Biochemist: The target is an XRE family transcriptional regulator from Enterobacterales, with a mostly helical site where acidic side chains crowd around hydrophobic ones. How does a nanobody cover the greasy parts without stranding those charges?

Target: MLKSSEVKLAKIIADLAIFLEFTSEELLDPDAAVEAMEQVAAELQLLDDEERSNLANIFIDLSNEYEGDKSEYVRDLPESLGLI

Starting nanobody: QVQLQESGGGLVQAGGSLRLSCAASGRASRAYNMGWFRKAPGKEREFVAAITKTRGITYYADSVKGRFAFSRDNAKNTVYLQMNSLKPEDTAVYYCVAGFLFSRVRSPEEEYDYWGQGTQVTVSS

Here is the predicted structure of the unmutated complex.
Amino acid sequence: MLKSSEVKLAKIIADLAIFLEFTSEELLDPDAAVEAMEQVAAELQLLDDEERSNLANIFIDLSNEYEGDKSEYVRDLPESLGLI
Amino acid sequence: QVQLQESGGGLVQAGGSLRLSCAASGRASRAYNMGWFRKAPGKEREFVAAITKTRGITYYADSVKGRFAFSRDNAKNTVYLQMNSLKPEDTAVYYCVAGFLFSRVRSPEEEYDYWGQGTQVTVSS
């Protein structure tokens, strides 16, 4: 049973990742954005196998709360973050 | 199990143009980054260009910037490398690559999960 706080934290991560990915390169350096996500991924990969699997499932479920390219991006987060 | 299929290589005169294509299938079609590396005889494999999936942000090696243009057609799961003003030093086998993990797109070749078989580009003087 996943806790409400885990889902809220995952949503915050997804929303920040979306900001980093979808903000125009004129406003945000794409290399800096990817570097930030590399650091997030490195921390999340310290989770154990069960924790990574649970988080991956949360992101997949959360993807349904977004539309278009953002939904697809969130659905792919488990692989891009190295959780699976 | 070829998930990246290159095409469009060949022989061209210096100053000429070629357009490389790479069709992605299976898992490779969902990759975060796609790109091109090249291997010339007697040289190490080198980065050429990369493009991100969602925003299509392109990155180029200094040696090709201004001459090569990289684009992505997500509906066809295909990327294109337009190579203009070709020089003999552009002669190489060009490899399409795809990577899932967040990484700087100018990163070492180790960060790409899928590699195509390569297509030969030969630029004669």

Structural biologist: All the structures and binding effects here come from prediction, not from laboratory measurement. Numbering runs sequentially along each chain, with no antibody scheme. The starting nanobody has no reliable pose on the target.

Biochemist: Do the binder swaps K to Y at position 53 and F to Y at position 100 push predicted affinity up or down?

Structural biologist: Down. These positions lie in CDR2 and CDR3. Neither the mutant nor the start docks convincingly, so contacts cannot explain it.

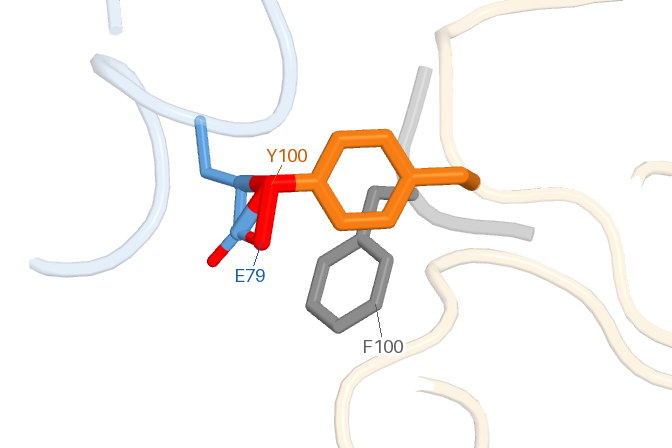
F to Y at position 100 near target E79, with the old side chain gray, the new one orange and target residues blue. Each close-up shows one of several predicted models, with close polar atoms joined by dashes; only those that persist from model to model count as bonds in the text.

Biochemist: Is my colleague right that Y to N at position 32 weakens predicted binding?

Structural biologist: No, it is comparable. In CDR1, N32 hydrogen-bonds to target S80, but that brings no clear gain, so we keep the start.

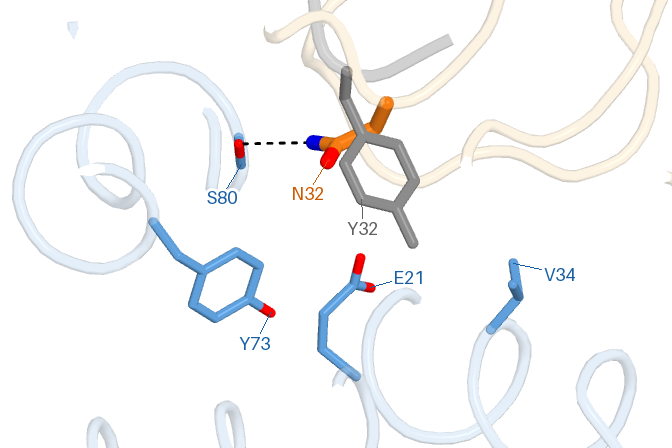
Y to N at position 32, with target E21, V34, Y73 and S80.

Biochemist: Is T to Y at position 54 a predicted upgrade?

Structural biologist: Yes, a large one, making this the best design so far. A defined pose appears, with Y54 in CDR2 lying against target E21, F22, D69 and Y73. Its broad ring probably covers the two target aromatics as threonine cannot.

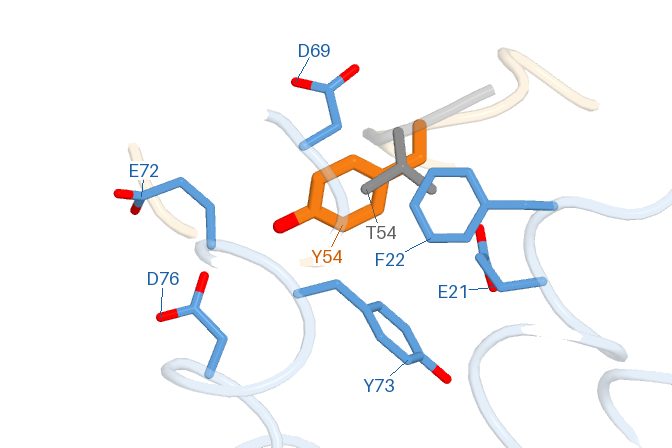
T to Y at position 54, with target E21, F22, D69, E72, Y73 and D76.

Biochemist: Which way does F to N at position 102 move predicted affinity?

Structural biologist: Sharply down. F102 in CDR3 nestles among target M37, Y73, L77, S80 and L81, and its backbone hydrogen-bonds to that of S80. With asparagine the pose dissolves, presumably because a small polar amide cannot fill this greasy pocket.

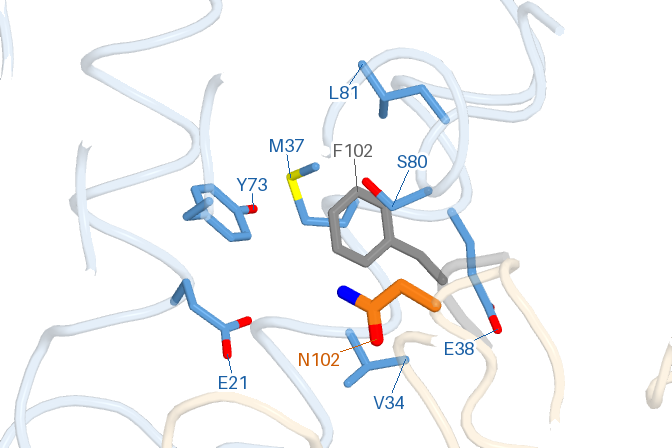
F to N at position 102, with target M37, Y73, S80 and L81.

Biochemist: My colleague expects weaker binding from R to G at position 27 with R to F at position 104. Does the prediction agree?

Structural biologist: It does. In CDR1, R27 loses its salt bridge to target E79. In CDR3, R104 bridges target E35 and E38, whereas phenylalanine only grazes E38. Either lost charge could be responsible.

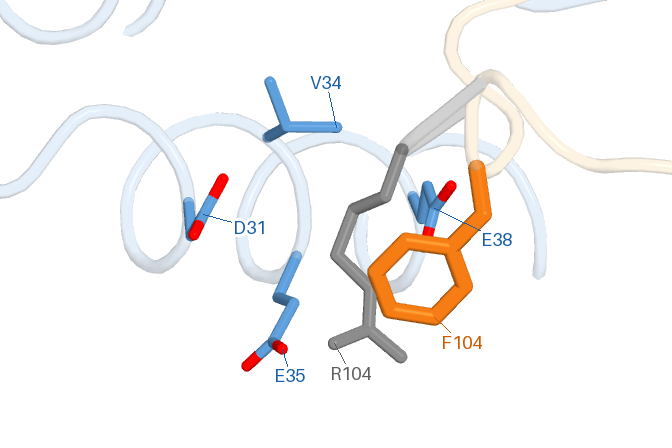
R to F at position 104, with target D31, V34, E35 and E38.

Biochemist: Are R to L at position 30 and Y to F at position 32 an upgrade in the model?

Structural biologist: No, a steep downgrade, leaving no dependable pose. The swaps remove R30's salt bridges to target D76 and E79, and the Y32 hydroxyl that probably makes the hydrogen bond to target E21. I cannot separate their effects.

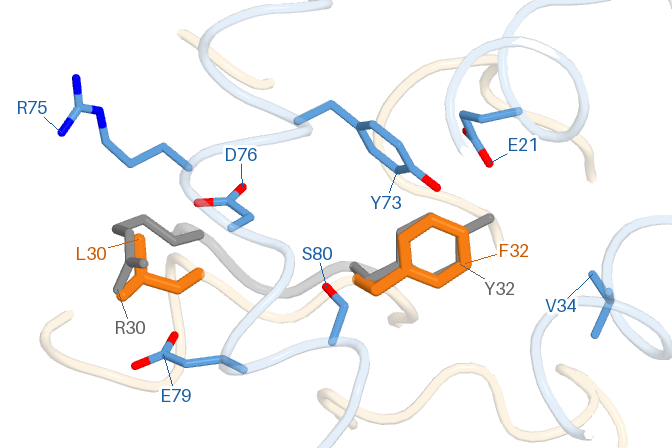
R to L at position 30 and Y to F at position 32, with target E21, D76 and E79.

Biochemist: Do R to K at position 104 and P to N at position 108 raise or lower computed affinity?

Structural biologist: They raise it, and both join the best design so far. K104 keeps the salt bridge to target E35 and a backbone hydrogen bond with E38, though it loses the E38 salt bridge. CDR3 position 108 makes no lasting contact either way. Elsewhere, binder K53 gains a salt bridge to target D76, while Y54 reaches E72 and hydrogen-bonds to D76. The binder may settle better, but neither swap can claim the credit alone.

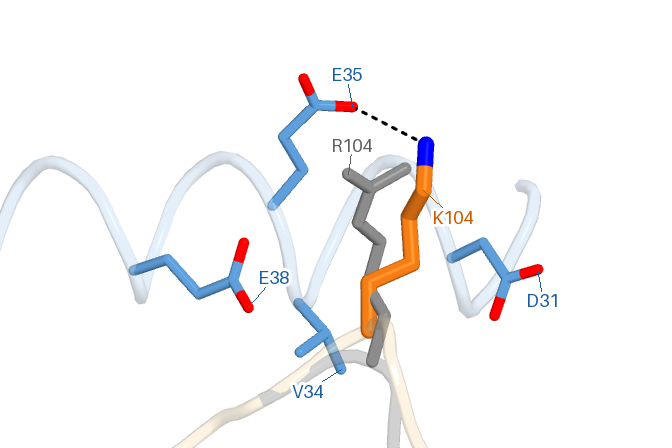
R to K at position 104, with target D31, V34, E35 and E38.

Biochemist: Is the mutant with L to T at position 101 and F to T at position 102 predicted to bind more poorly?

Structural biologist: Yes, far more poorly, with no trustworthy pose. L101 only skims the target around E79 to G82, so I suspect the loss of F102's ring, as with asparagine.

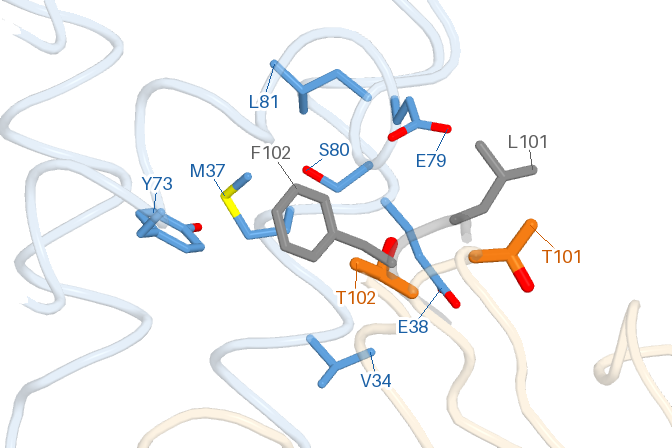
L to T at position 101 and F to T at position 102, with target M37, Y73, S80 and L81.

Biochemist: Does R to F at position 30 count as a predicted upgrade?

Structural biologist: No, a downgrade. Phenylalanine still rests against target E79 but cannot form arginine's salt bridge, which suggests that the charge matters here.

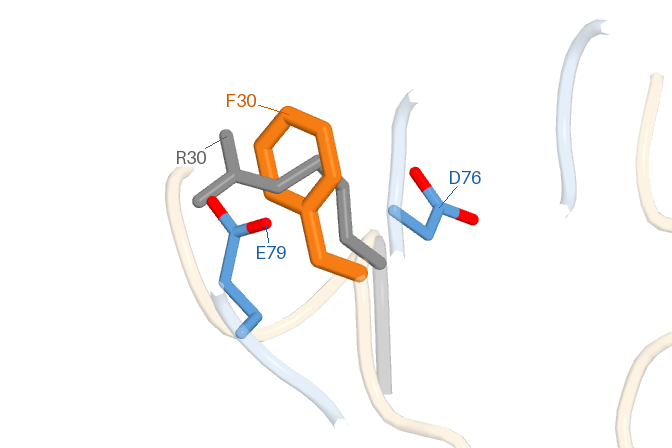
R to F at position 30, with target D76 and E79.

Biochemist: Where does predicted affinity go with Y to T at position 54 and V to G at position 105?

Structural biologist: Far down. T54 touches target E21 and F22 and hydrogen-bonds to E21, but gives up E72, Y73 and the bond to D76. Binder R55 also slips off F22. CDR3 position 105 only brushes target E38 either way, so the missing tyrosine is the likelier cause.

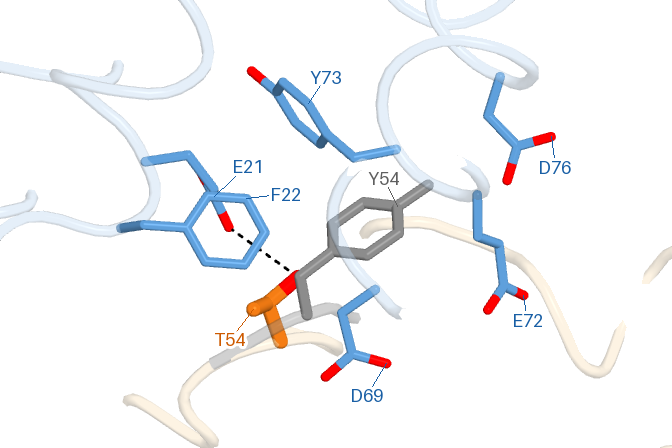
Y to T at position 54, with target E21, F22, E72, Y73 and D76.

Biochemist: My colleague thinks Y to F at position 54 with F to A at position 102 weakens modelled binding. True?

Structural biologist: Yes, greatly. F54 stays against target F22 and Y73 but loses the D76 hydrogen bond. A102 keeps the backbone bond to target S80 but none of the packing. The emptied pocket may dominate, though this mutant cannot establish that.

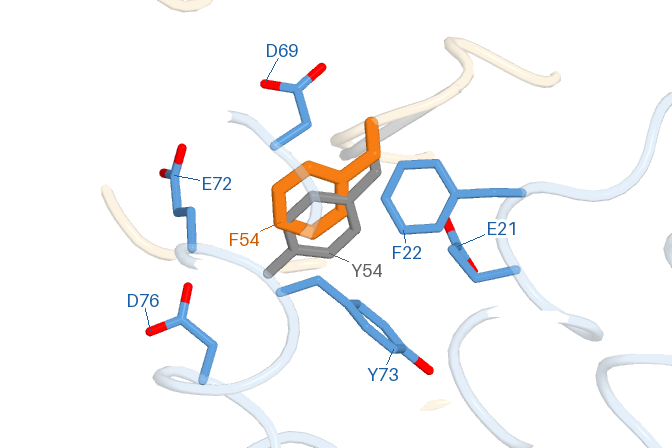
Y to F at position 54, with target F22, D69, E72, Y73 and D76.

Biochemist: Is R to L at position 30 with F to Y at position 102 a computed upgrade?

Structural biologist: No, a major downgrade. L30 lets go of target E79. Y102 stays in the pocket and hydrogen-bonds to target Y73, but loses L77 and the backbone bond to S80. Its hydroxyl may displace the ring, although the lost arginine confounds that reading.

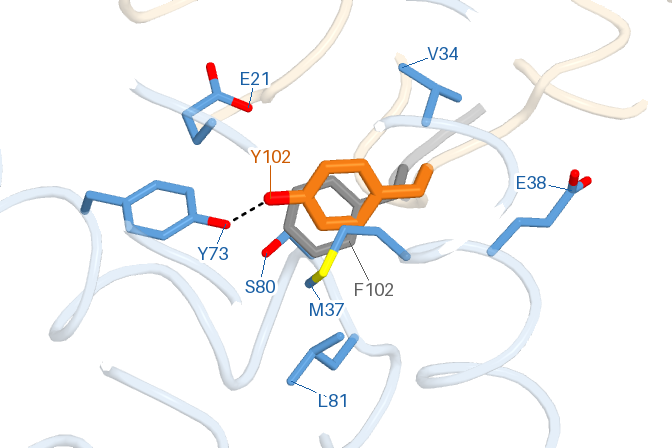
F to Y at position 102, with target M37, Y73, S80 and L81.

Biochemist: Does R to F at position 106 send predicted affinity up or down?

Structural biologist: Down. R106 in CDR3 forms a salt bridge with target D31, and phenylalanine finds no stable partner. That ion pair appears to be useful.

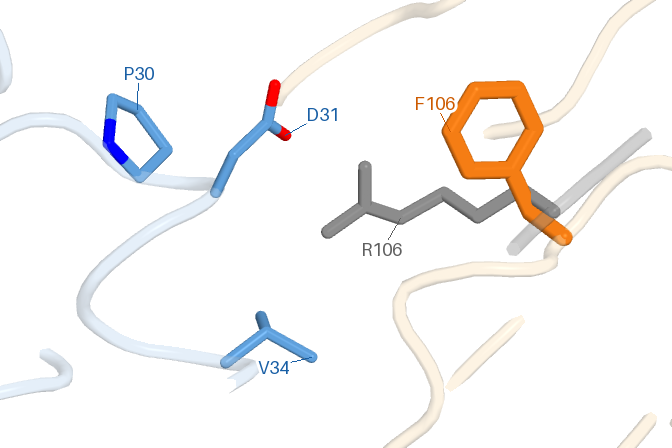
R to F at position 106, with target P30, D31 and V34.

Biochemist: Would my colleague be right to expect poorer binding from F to L at position 100 with E to V at position 111?

Structural biologist: No, predicted binding is much stronger, and both enter the best design so far. L100 sits against target E79, which phenylalanine hardly reached. Binder R27 gains a hydrogen bond to the backbone of target I84, and R30 meets target R75 despite their like charges. CDR3 position 111 has no persistent contact before or after, but shedding a negative charge may help near this acidic target. Either swap could drive the gain.

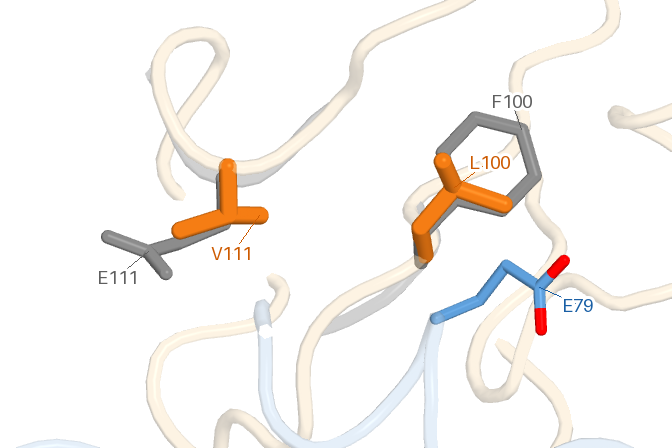
F to L at position 100 and E to V at position 111, with target E79.

Biochemist: Do Y to R at position 32 and R to I at position 55 upgrade the prediction?

Structural biologist: No, they downgrade it heavily. R32 gains a salt bridge to target E21 but loses tyrosine's packing on E21 and V34. In CDR2, R55 hydrogen-bonds to the target backbone at E21, F22 and T23, which isoleucine's side chain cannot do. Binder R27 and R30 lose contacts too. Evidently a new ion pair need not offset such losses.

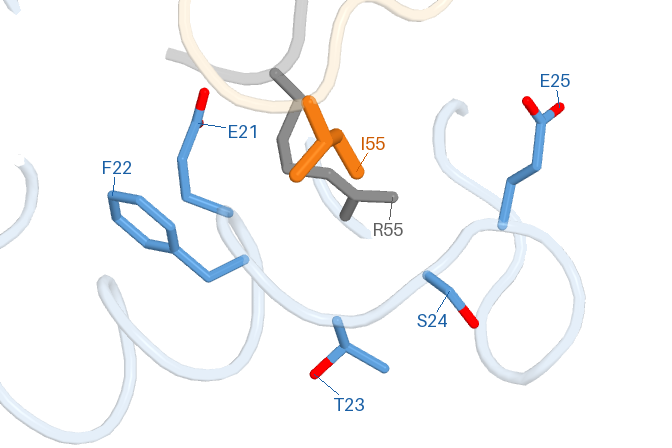
R to I at position 55, with target E21, F22, T23, S24 and E25.

Biochemist: Is predicted affinity higher or lower with Y to D at position 54?

Structural biologist: Lower. Aspartate still touches target F22 and Y73, but loses the D76 hydrogen bond and puts negative charge beside E21. Repulsion and reduced coverage probably both contribute.

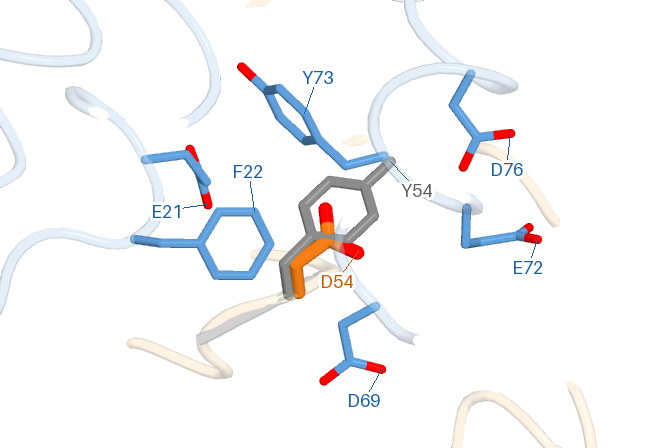
Y to D at position 54, with target E21, F22, Y73 and D76.

Biochemist: Is modelled binding weaker, as my colleague suspects, with R to Y at position 27 and F to L at position 102?

Structural biologist: Yes, much weaker. Y27 loses the hydrogen bond to target I84. L102 leaves the pocket and merely skims target V34 and E38, while binder R30 parts from R75 and E79. Hydrophobicity alone may not suffice at 102, but the swap at 27 clouds that conclusion.

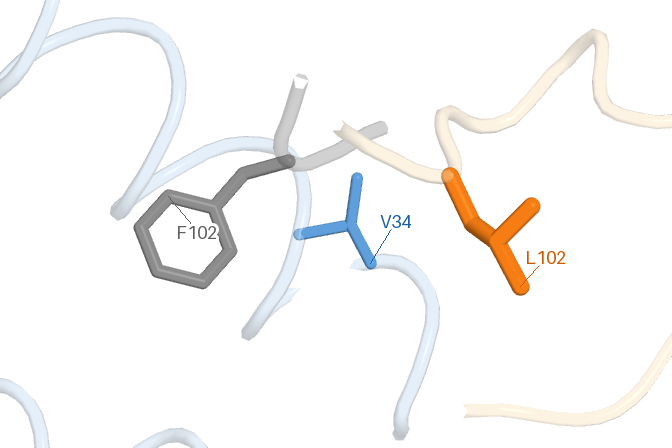
F to L at position 102 near target V34, with the old binder laid onto the new pose.

Biochemist: Which design comes out best overall?

Structural biologist: The one carrying Y54, L100, K104, N108 and V111. It has a confidently modelled interface and is predicted to bind far better than the start.

Final nanobody: QVQLQESGGGLVQAGGSLRLSCAASGRASRAYNMGWFRKAPGKEREFVAAITKYRGITYYADSVKGRFAFSRDNAKNTVYLQMNSLKPEDTAVYYCVAGLLFSKVRSNEEVYDYWGQGTQVTVSS

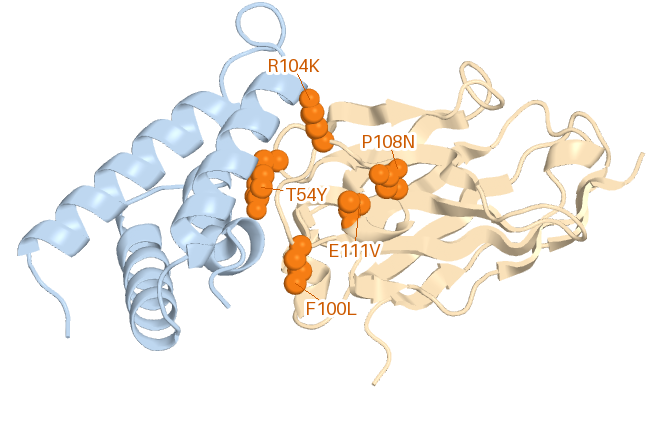
The whole final complex, with the target pale blue, the binder pale orange and side chains that differ from the start as orange spheres.

Biochemist: So what does this target want from a binder?

Structural biologist: The predictions favor two aromatic anchors: F102 in the pocket of target M37, Y73, L77 and L81, and Y54 across target F22 and Y73, hydrogen-bonding to D76. Around them they favor positive side chains, with R30 pairing with target D76 and E79, K53 with E72 and D76, K104 with E35, and R106 with D31. R27 and R55 bond to the target backbone and Y32 to E21, while L100 rests on E79. Support for K53, K104, R27, R55 and L100 comes only from paired swaps, as does the case for N108 and V111. The predictions argue against shrinking either anchor, placing an acid at 54, or trading the salt-bridging arginines for hydrophobic side chains.